# Varying an antibody Fv against 6-carboxy-5,6,7,8-tetrahydropterin synthase

The target was the enzyme 6-carboxy-5,6,7,8-tetrahydropterin synthase. The site was a mostly helical surface where charged and aromatic side chains lay close together.

Target sequence: MFRITKEFHFSASHQLKDLPADHQCARLHGHNYIVEVELAGEELNEHGFVRDYHELAPLKRYIDDSFDHRHLNDVLGHDMVTAERLAKHFYDWCKERLPETSAVRVSETAKTWAEYRPAVQP

Starting antibody Fv: VH: QVQLVQSGAEVKKPGASVKVSCKAFGYISEFSKSHWVRQAPGQGLEWVGWIKIYNGDTNYAQKFQGRVTMTRDTSISTAYMELSRLRSDDTAVYYCARDDVKWFSLPIWGQGTMVTVSS VL: DIQMTQSPSSVSASVGDRVTIACRASESIGVELNWYQQRPGKAPQLLIYAASRLQSGVPSRFSGSGSGTDFTLTINSLQPEDFATYYCQQDFSDPWTFGGGTKLEIK

Predicted complex (target, then binder):
């Protein structure tokens, strides 16, 4: 199996309103997010790629247009905007365009990562 | 149902400016962009540029850099395109259109504004 | 800039026919390809987005396929109201660009 990855960056605020009021993430705060998209395939194309990296440019536009310098609760329309949910959100977005999408990982701190990778079904 | 309604036809002389308006009725996400596309008589479609409604950021096709200015007034849900130093080959129907935040494309179009540049 | 080449420039067909229109991008655009219908004197209307996804309200006789550089719009069982010009358009990168159009004439 071959795998390739590409990173995307944005800055945004969020608030986890369902947490206890004294929890640090229950307050409005901002992060420098990293979104890492993983594409995987058993076979390579005629040029030796899983997929050309430049074909991920629409995701950069989506992030730049809708997420960067925004409040994520408003962008996503709910109050549970965790790194885990962001990973799933971007996974679904990519999978609808790029069948090779195997996982998306999101980091809020460059040291901690949340991954969405769908379970393999029988 | 969302509608885009544009200002009426304009007749201009070479060297003048024209400002076309595009008013939105119904709900459209503030994160979508308002695009402008023109079509000269008997010709195909040509992208002029976009303005991001949320913050006013713009991107113009290089052909129009320095001659086009796009603005918006969010209080009346209206986008504008102004084209200056008009030439006869600017004669066209000018359309506004809104993209989709998720899928891009141009699902919503105004009715078009005919701009005629003649001496 | 990404150039979009449509073929043919015009086609004549009868009601009930199957018609295909081709669109080629000068570089890979993934699935970021849209199809529009423009009837005489009217604004364009979105038919297909993301290469193959049917816009709401568009009849199922319209379909799109392709990815990368080669794309096709298919109209099955052509109807009289399908007389129009069809444009492909890429939204992969700015500037957004359109194909030259294909005029569909009903015999």
């Amino acid at each position: 199996m071959f795998r390739i990855t590409k990173e995307f960056h944005f800055s945004a605020s969020h608030q986890l309103k369902d947490l206890p009021a004294d929890h640090q993430c229950a307050r409005l705060h901002g992060h420098n997010y990293i979104v890492e998209v993983e594409l995987a395939g058993e076979e390579l194309n005629e040029h030796g790629f899983v997929r050309d990296y430049h074909e991920l440019a629409p995701l950069k536009r989506y992030i730049d247009d809708s997420f960067d310098h925004r409040h994520l609760n408003d962008v996503l329309g709910h109050d549970m905007v965790t790194a885990e949910r962001l990973a799933k959100h971007f996974y679904d977005w990519c999978k609808e365009r790029l069948p090779e999408t195997s996982a998306v990982r999101v980091s809020e701190t460059a040291k901690t990562w949340a991954e969405y990778r769908p379970a393999v079904q029988p | 149902q969302v509608q885009l309604v544009q200002s009426g036809a304009e007749v201009k002389k070479p060297g003048a400016s024209v400002k076309v308006s595009c008013k939105a009725f119904g709900y459209i996400s503030e994160f979508s962009k308002s695009h402008w596309v023109r079509q000269a008589p008997g010709q195909g479609l040509e992208w002029v540029g976009w303005i991001k409604i949320y913050n006013g950021d713009t991107n113009y096709a290089q052909k129009f850099q320095g001659r086009v200015t796009m603005t918006r007034d969010t209080s009346i849900s209206t986008a504008y395109m102004e084209l200056s130093r008009l030439r006869s080959d600017d004669t066209a129907v000018y359309y506004c259109a809104r993209d989709d935040v998720k899928w891009f494309s141009l699902p919503i179009w105004g009715q078009g504004t005919m701009v005629t540049v003649s001496s | 800039d990404i150039q979009m080449t449509q073929s043919p420039s015009s086609v004549s067909a009868s009601v009930g026919d199957r018609v295909t229109i081709a669109c080629r991008a000068s570089e890979s655009i993934g699935v970021e390809l849209n199809w529009y219908q423009q009837r005489p004197g009217k604004a364009p209307q979105l038919l297909i987005y993301a290469a193959s996804r049917l816009q709401s309200g568009v009849p199922s006789r319209f379909s799109g396929s392709g990815s990368g550089t080669d794309f096709t719009l298919t109209i099955n069982s052509l109807q009289p109201e399908d007389f129009a010009t069809y444009y492909c358009q890429q939204d992969f990168s700015d500037p957004w660009t359109f194909g030259g159009g294909t005029k569909l004439e009903i015999k």

Binder residues are marked HC (heavy chain) or LC (light chain), and unmarked residues belong to the target. Numbering runs sequentially along each chain. Every structure, and every gain, loss or neutral result, was estimated by computation rather than measured.

## 1. LC Glu32 to Tyr

LC Glu32, in CDR-L1, rested against Pro58 and formed a salt bridge with Arg97. Substituting Tyr gave a predicted loss, so the starting design remained the running best. The variant could not be placed reliably on the target. Losing the charge pair may have cost more than this interface could absorb.

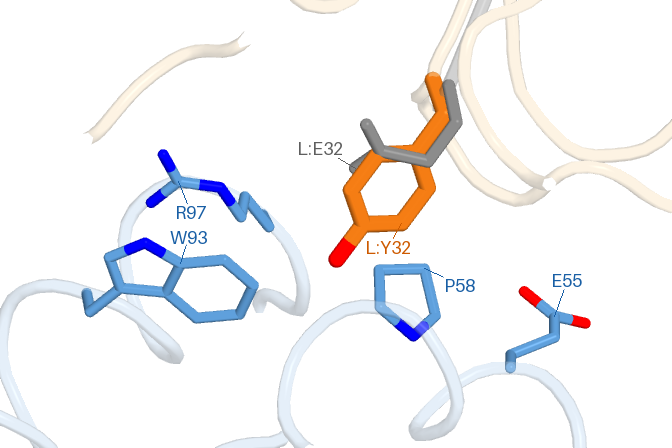
LC Glu32 (gray) to Tyr (orange), with target Glu55, Pro58, Trp93 and Arg97 in blue. These views use one predicted model apiece and draw its polar contacts as dashes; the text follows the consensus of the predictions, so the two can differ.

## 2. HC Lys102 to Tyr

In CDR-H3, HC Lys102 paired with Glu96 and made backbone hydrogen bonds to Trp93 and Arg97. Tyr was predicted to improve binding and entered the running best. It kept the backbone bonds, packed against Trp93 and Glu96, and hydrogen-bonded to Glu96. A broad ring with a polar tip apparently offered more than the salt bridge had.

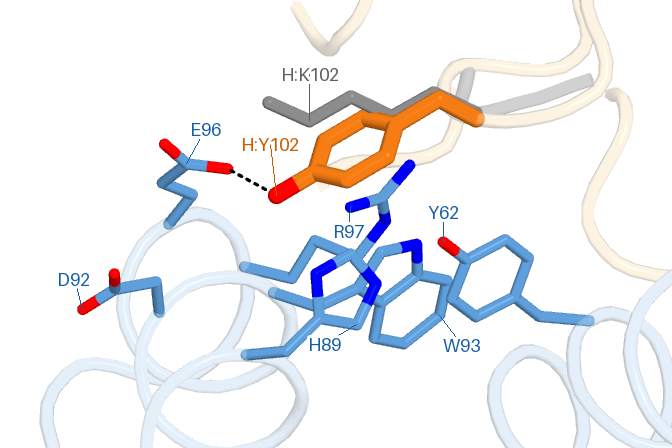
HC Lys102 to Tyr, beside target Trp93, Glu96 and Arg97.

## 3. HC Tyr102 to Gln

This step exchanged the ring lying against Trp93 and Glu96 for an amide. Predicted binding was far weaker, and HC Tyr102 stayed. No dependable pose emerged. Gln can form hydrogen bonds, so the result suggested that polarity alone could not replace the ring.

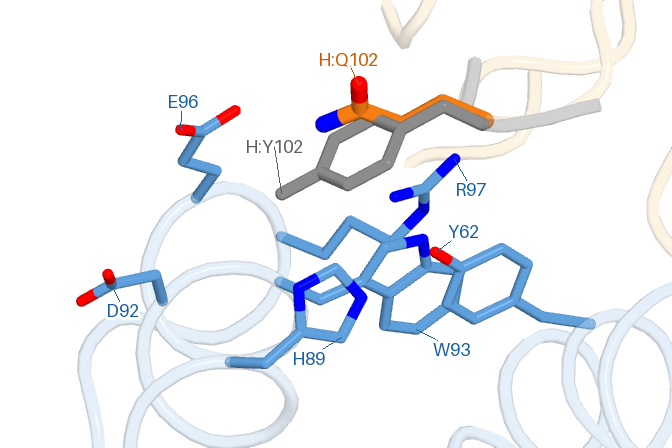
HC Tyr102 to Gln, near target Tyr62, Trp93 and Glu96.

## 4. LC Ser93 to Phe

LC Ser93, in CDR-L3, only grazed Arg61. With Phe, predicted binding was essentially unchanged, and the substitution was not kept. The new ring did lie against His54 and Ala57, but the contacts did not explain why that brought no benefit.

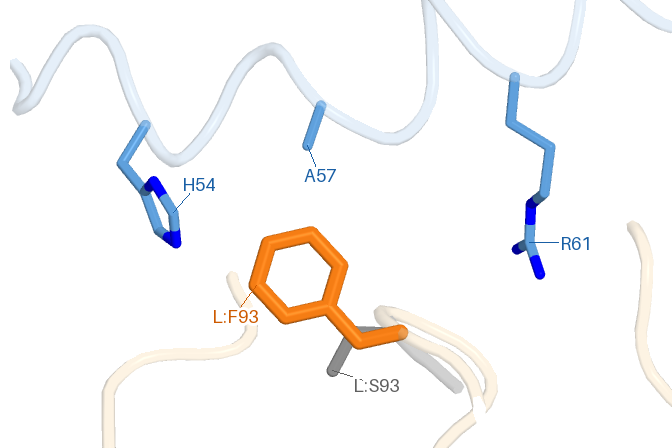
LC Ser93 to Phe, with target His54, Ala57 and Arg61.

## 5. LC Phe92 to Lys

The neighboring LC Phe92 covered His54, Glu55 and Pro58 and made a backbone hydrogen bond to Arg61. Lys was computed to be strongly unfavorable and was dropped. The variant's placement was uncertain. Although Lys might in principle pair with Glu55, a flexible charged chain was probably a poor substitute for a flat nonpolar face.

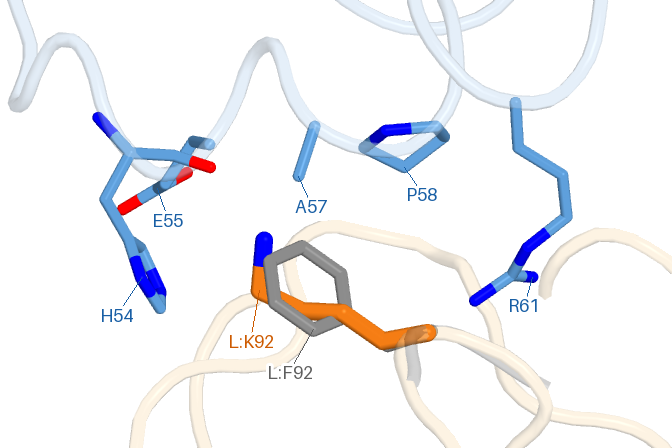
LC Phe92 to Lys, laid onto the earlier design's pose, with target His54, Glu55 and Pro58.

## 6. HC Tyr102 to Arg

Arg replaced the HC Tyr102 ring at Trp93 and Glu96. The result was a predicted loss, leaving the running best as it was. Arg retained the backbone bonds and contact with Trp93, and formed a salt bridge with Glu96. As with the original Lys, charge pairing seemed to serve this spot less well than Tyr did.

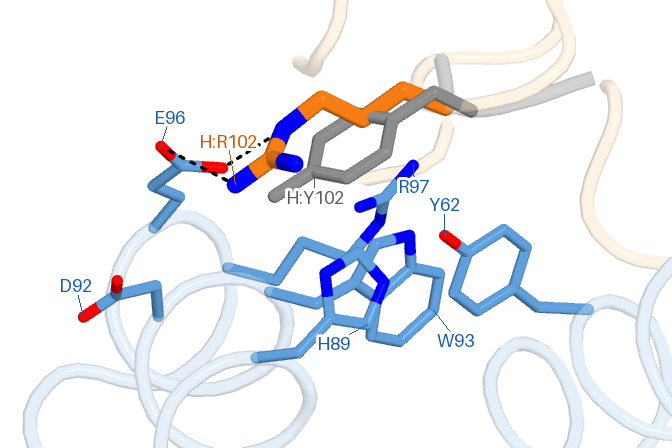
HC Tyr102 to Arg, beside target Trp93, Glu96 and Arg97.

## 7. HC Tyr54 to His and HC Tyr102 to Val

HC Tyr54, in CDR-H2, leaned on Arg70 in a target loop, while HC Tyr102 engaged Trp93, Glu96 and Arg97. Together, the substitutions were predicted to impair binding severely, and neither was kept. There was no trustworthy pose to inspect. The short, branched Val may have failed to fill the ring's place, but its effect could not be separated from that of His.

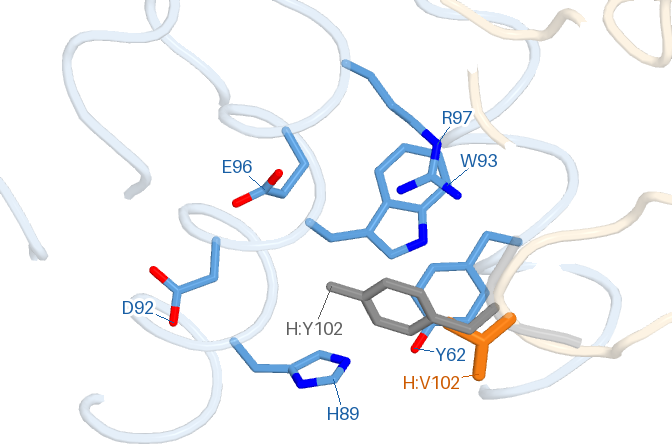
HC Tyr102 to Val, near target Tyr62, Trp93 and Glu96.

## 8. HC Tyr54 to Glu and HC Asp99 to Glu

HC Tyr54 lay against Arg70, whereas HC Asp99, in CDR-H3, had no consistent target contact. The pair was computed to be favorable, and both joined the running best.

HC Glu54 formed a salt bridge with Arg70. HC Glu99, one methylene longer than Asp, formed another with Arg61, despite lying near the like-charged Asp65. Elsewhere, HC Lys52 gained a hydrogen bond to the Asp65 backbone and LC Trp96 met Arg61, while LC Phe92 lost its backbone bond to Arg61. Matching the target's arginines with acids plausibly helped, though neither substitution was tested alone.

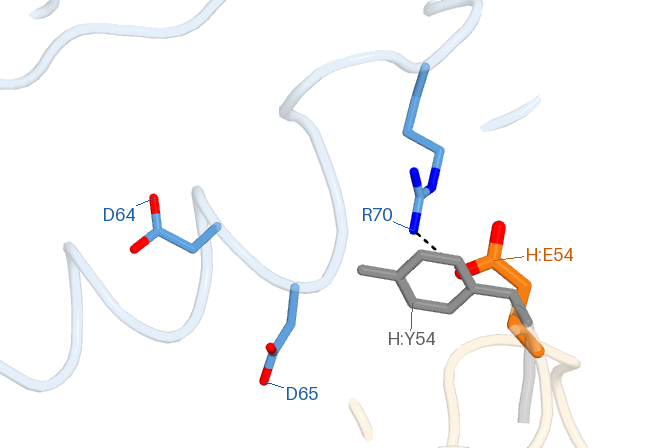
HC Tyr54 to Glu, with target Asp64, Asp65 and Arg70.

## 9. HC Tyr102 to Leu and LC Arg53 to Asn

HC Tyr102 now touched Tyr62 as well as Trp93 and Glu96, and LC Arg53, in CDR-L2, hydrogen-bonded to the Glu96 backbone. Replacing both brought a large predicted loss, so the running best stood. Leu kept the backbone bonds and the Tyr62 contact, but lost the packing on Trp93 and Glu96 and the hydrogen bond to Glu96. Asn made no lasting contact. Either substitution, or both, could have been responsible.

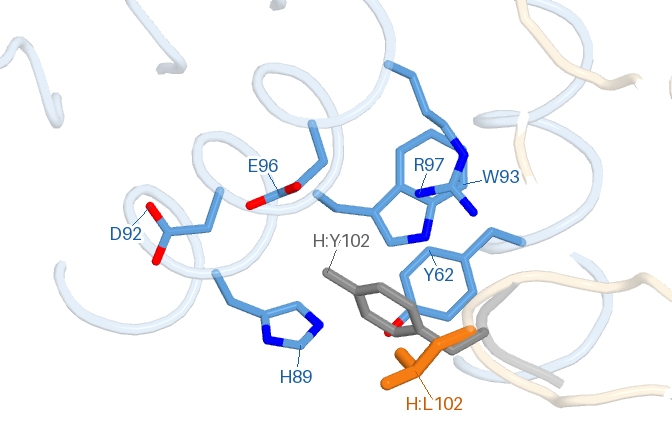
HC Tyr102 to Leu, beside target Tyr62, Trp93 and Glu96.

## 10. HC Phe104 to Asn

HC Phe104, in CDR-H3, nestled among Pro58, Arg61, Tyr62 and Trp93. Predicted binding was much weaker with Asn, and Phe was retained. Asn only brushed Arg61 and Arg97, and a new backbone hydrogen bond from LC Asp91 to Arg61 did not compensate. The small polar side chain probably left this largely hydrophobic patch unfilled.

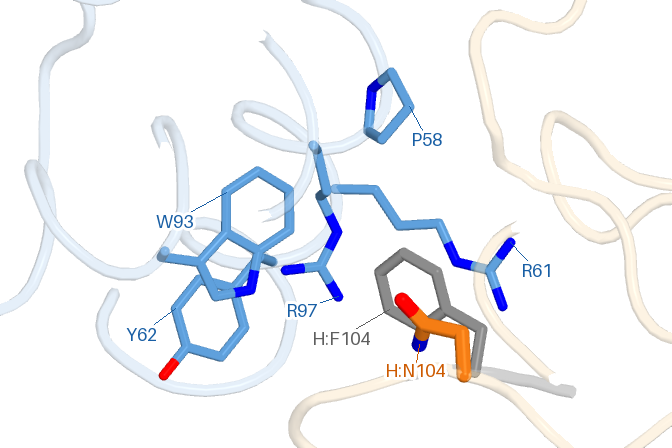
HC Phe104 to Asn, among target Pro58, Arg61, Tyr62 and Trp93.

## 11. HC Lys52 to Asn and HC Glu99 to Lys

HC Lys52, in CDR-H2, held Asp65 through a salt bridge and a hydrogen bond while sitting near Arg70. HC Glu99 paired with Arg61, close to Asp65. This combination was computed to be highly unfavorable and was discarded. Its binding geometry was unresolved. Removing both salt bridges and putting a positive charge near Arg61 was a likely cause, with each substitution's share unknown.

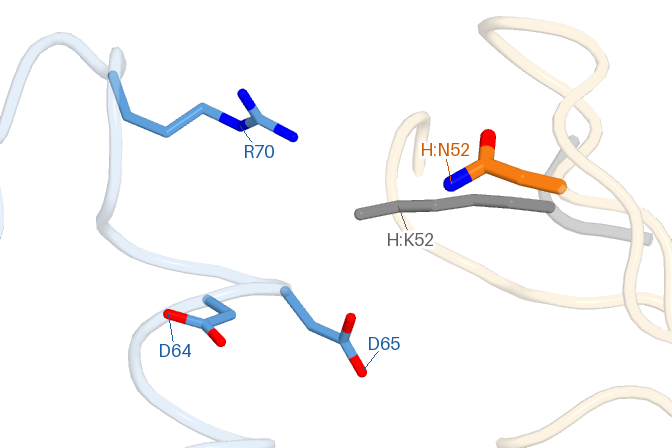
HC Lys52 to Asn, laid onto the earlier design's pose, with target Asp64, Asp65 and Arg70.

## 12. LC Glu32 to Tyr

LC Glu32 still touched Pro58 and paired with Arg97 when the substitution from step 1 was repeated. This time it gave a predicted gain and was carried forward. Tyr packed against Pro58 and Arg97, while LC Trp96 lost contact with Arg61.

Aromatic rings can sit well against both proline and arginine. The running best had acquired HC Tyr102, HC Glu54 and HC Glu99 since step 1, which may have made the old salt bridge dispensable, although the contacts did not establish why the outcome reversed.

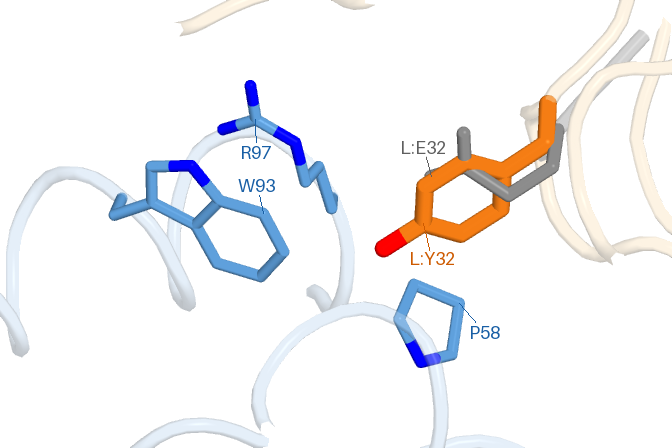
LC Glu32 to Tyr, with target Pro58, Trp93 and Arg97.

## 13. HC Trp103 to Glu and LC Tyr32 to Trp

HC Trp103, in CDR-H3, lay across Glu96 and Arg97, and LC Tyr32 across Pro58 and Arg97. The substitutions were jointly predicted to impair binding and were set aside.

HC Glu103 made a salt bridge and a backbone hydrogen bond with Arg97, but brought negative charge near Glu96. LC Trp32 added contact with Trp93, and LC Arg53 and LC Trp96 regained their target contacts. However, HC Tyr102 lost its hold on Glu96, and HC Phe104 no longer met Trp93. Repulsion from the acid, crowding by the larger ring, or both may have disturbed CDR-H3.

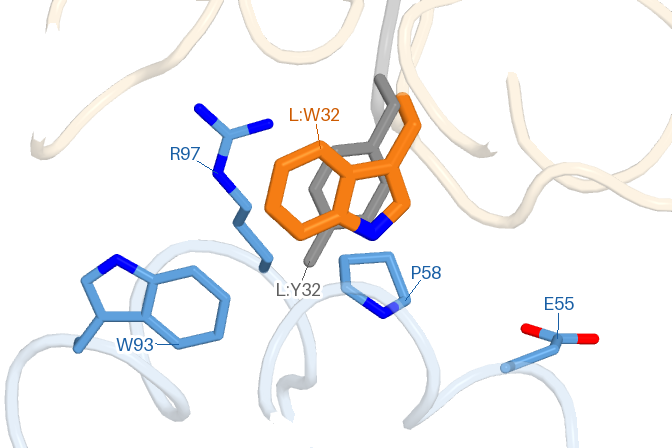
LC Tyr32 to Trp, near target Pro58, Trp93 and Arg97.

## 14. LC Phe92 to Gly

Gly removed the side chain that covered His54, Glu55 and Pro58. A large predicted loss followed, and LC Phe92 stayed. Gly scarcely reached Pro58, although HC Phe104 picked up contact there. Together with the Lys result, this suggested that the ring's packing mattered; Gly may also have loosened the loop.

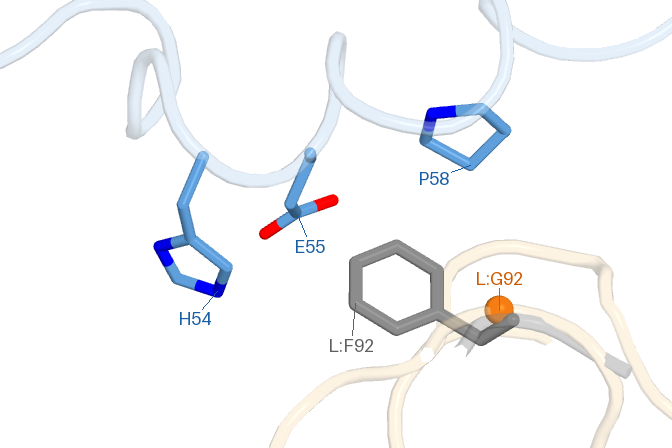
LC Phe92 to Gly, with target His54, Glu55 and Pro58.

## 15. HC Tyr102 to Arg

Arg was tried again in place of HC Tyr102, which lay against Tyr62, Trp93 and Glu96. Predicted binding was far weaker, so Tyr remained. Arg preserved the backbone bonds, touched Trp93 and paired with Glu96, but lacked the Tyr62 contact and sat close to Arg97. Reduced packing and repulsion between the arginines could explain the steeper loss than in step 6.

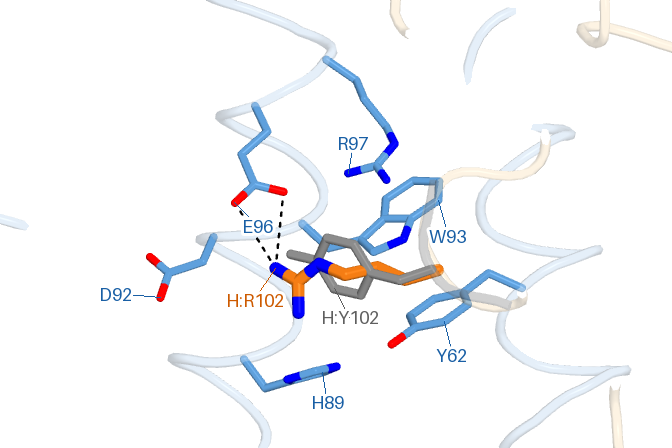
HC Tyr102 to Arg, among target Tyr62, Trp93, Glu96 and Arg97.

## 16. LC Ser28 to His

LC Ser28, in CDR-L1, made only glancing contact with Glu55 in the running best. His was computed to be about neutral and was not adopted. It touched Glu55 just as lightly, suggesting that neither side chain contributed much.

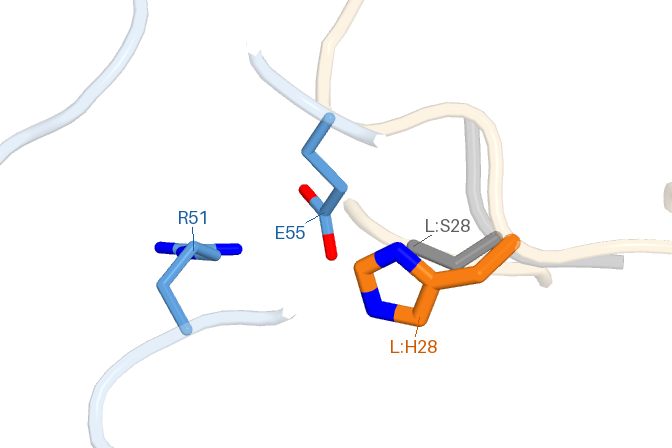
LC Ser28 to His, near target Arg51 and Glu55.

## The overall best and what the predictions favored

The overall best came from step 12 and carried HC Tyr54 to Glu, HC Asp99 to Glu, HC Lys102 to Tyr and LC Glu32 to Tyr. Its predicted binding was far stronger than that of the start, and its interface was modelled with confidence.

Final antibody Fv: VH: QVQLVQSGAEVKKPGASVKVSCKAFGYISEFSKSHWVRQAPGQGLEWVGWIKIENGDTNYAQKFQGRVTMTRDTSISTAYMELSRLRSDDTAVYYCAREDVYWFSLPIWGQGTMVTVSS VL: DIQMTQSPSSVSASVGDRVTIACRASESIGVYLNWYQQRPGKAPQLLIYAASRLQSGVPSRFSGSGSGTDFTLTINSLQPEDFATYYCQQDFSDPWTFGGGTKLEIK

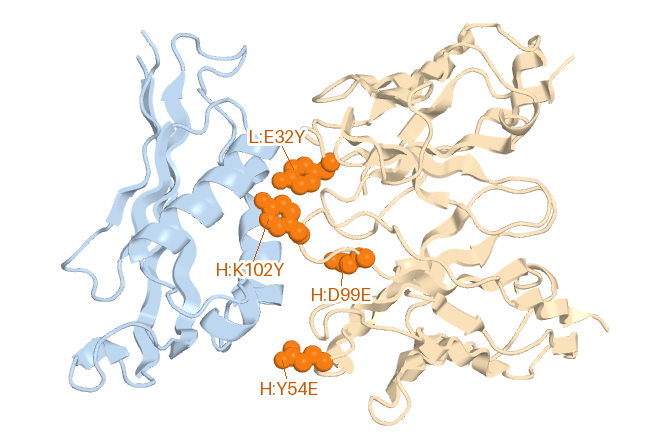
The whole final complex, with the target pale blue, the binder pale orange and the side chains that differ from the start as orange spheres.

The predictions favored aromatic side chains over the target's helices: HC Tyr102 against Tyr62, Trp93 and Glu96, HC Phe104 against Tyr62 and Trp93, and LC Phe92 against His54, Glu55 and Pro58. HC Trp103, LC Val31 and LC Tyr32 packed around Arg97, though LC Tyr32 was favored only after the heavy chain had changed.

Beside this patch, they favored complementary charges. HC Glu54 and HC Glu99, introduced together, faced Arg70 and Arg61, while HC Lys33 and HC Lys52 paired with Asp65. Extra bulk at LC Ser28 or LC Ser93 offered no clear predicted benefit. The changes to avoid were dismantling that charge network and trading the rings of HC Tyr102, HC Phe104 or LC Phe92 for smaller or charged side chains, even where a new salt bridge could form.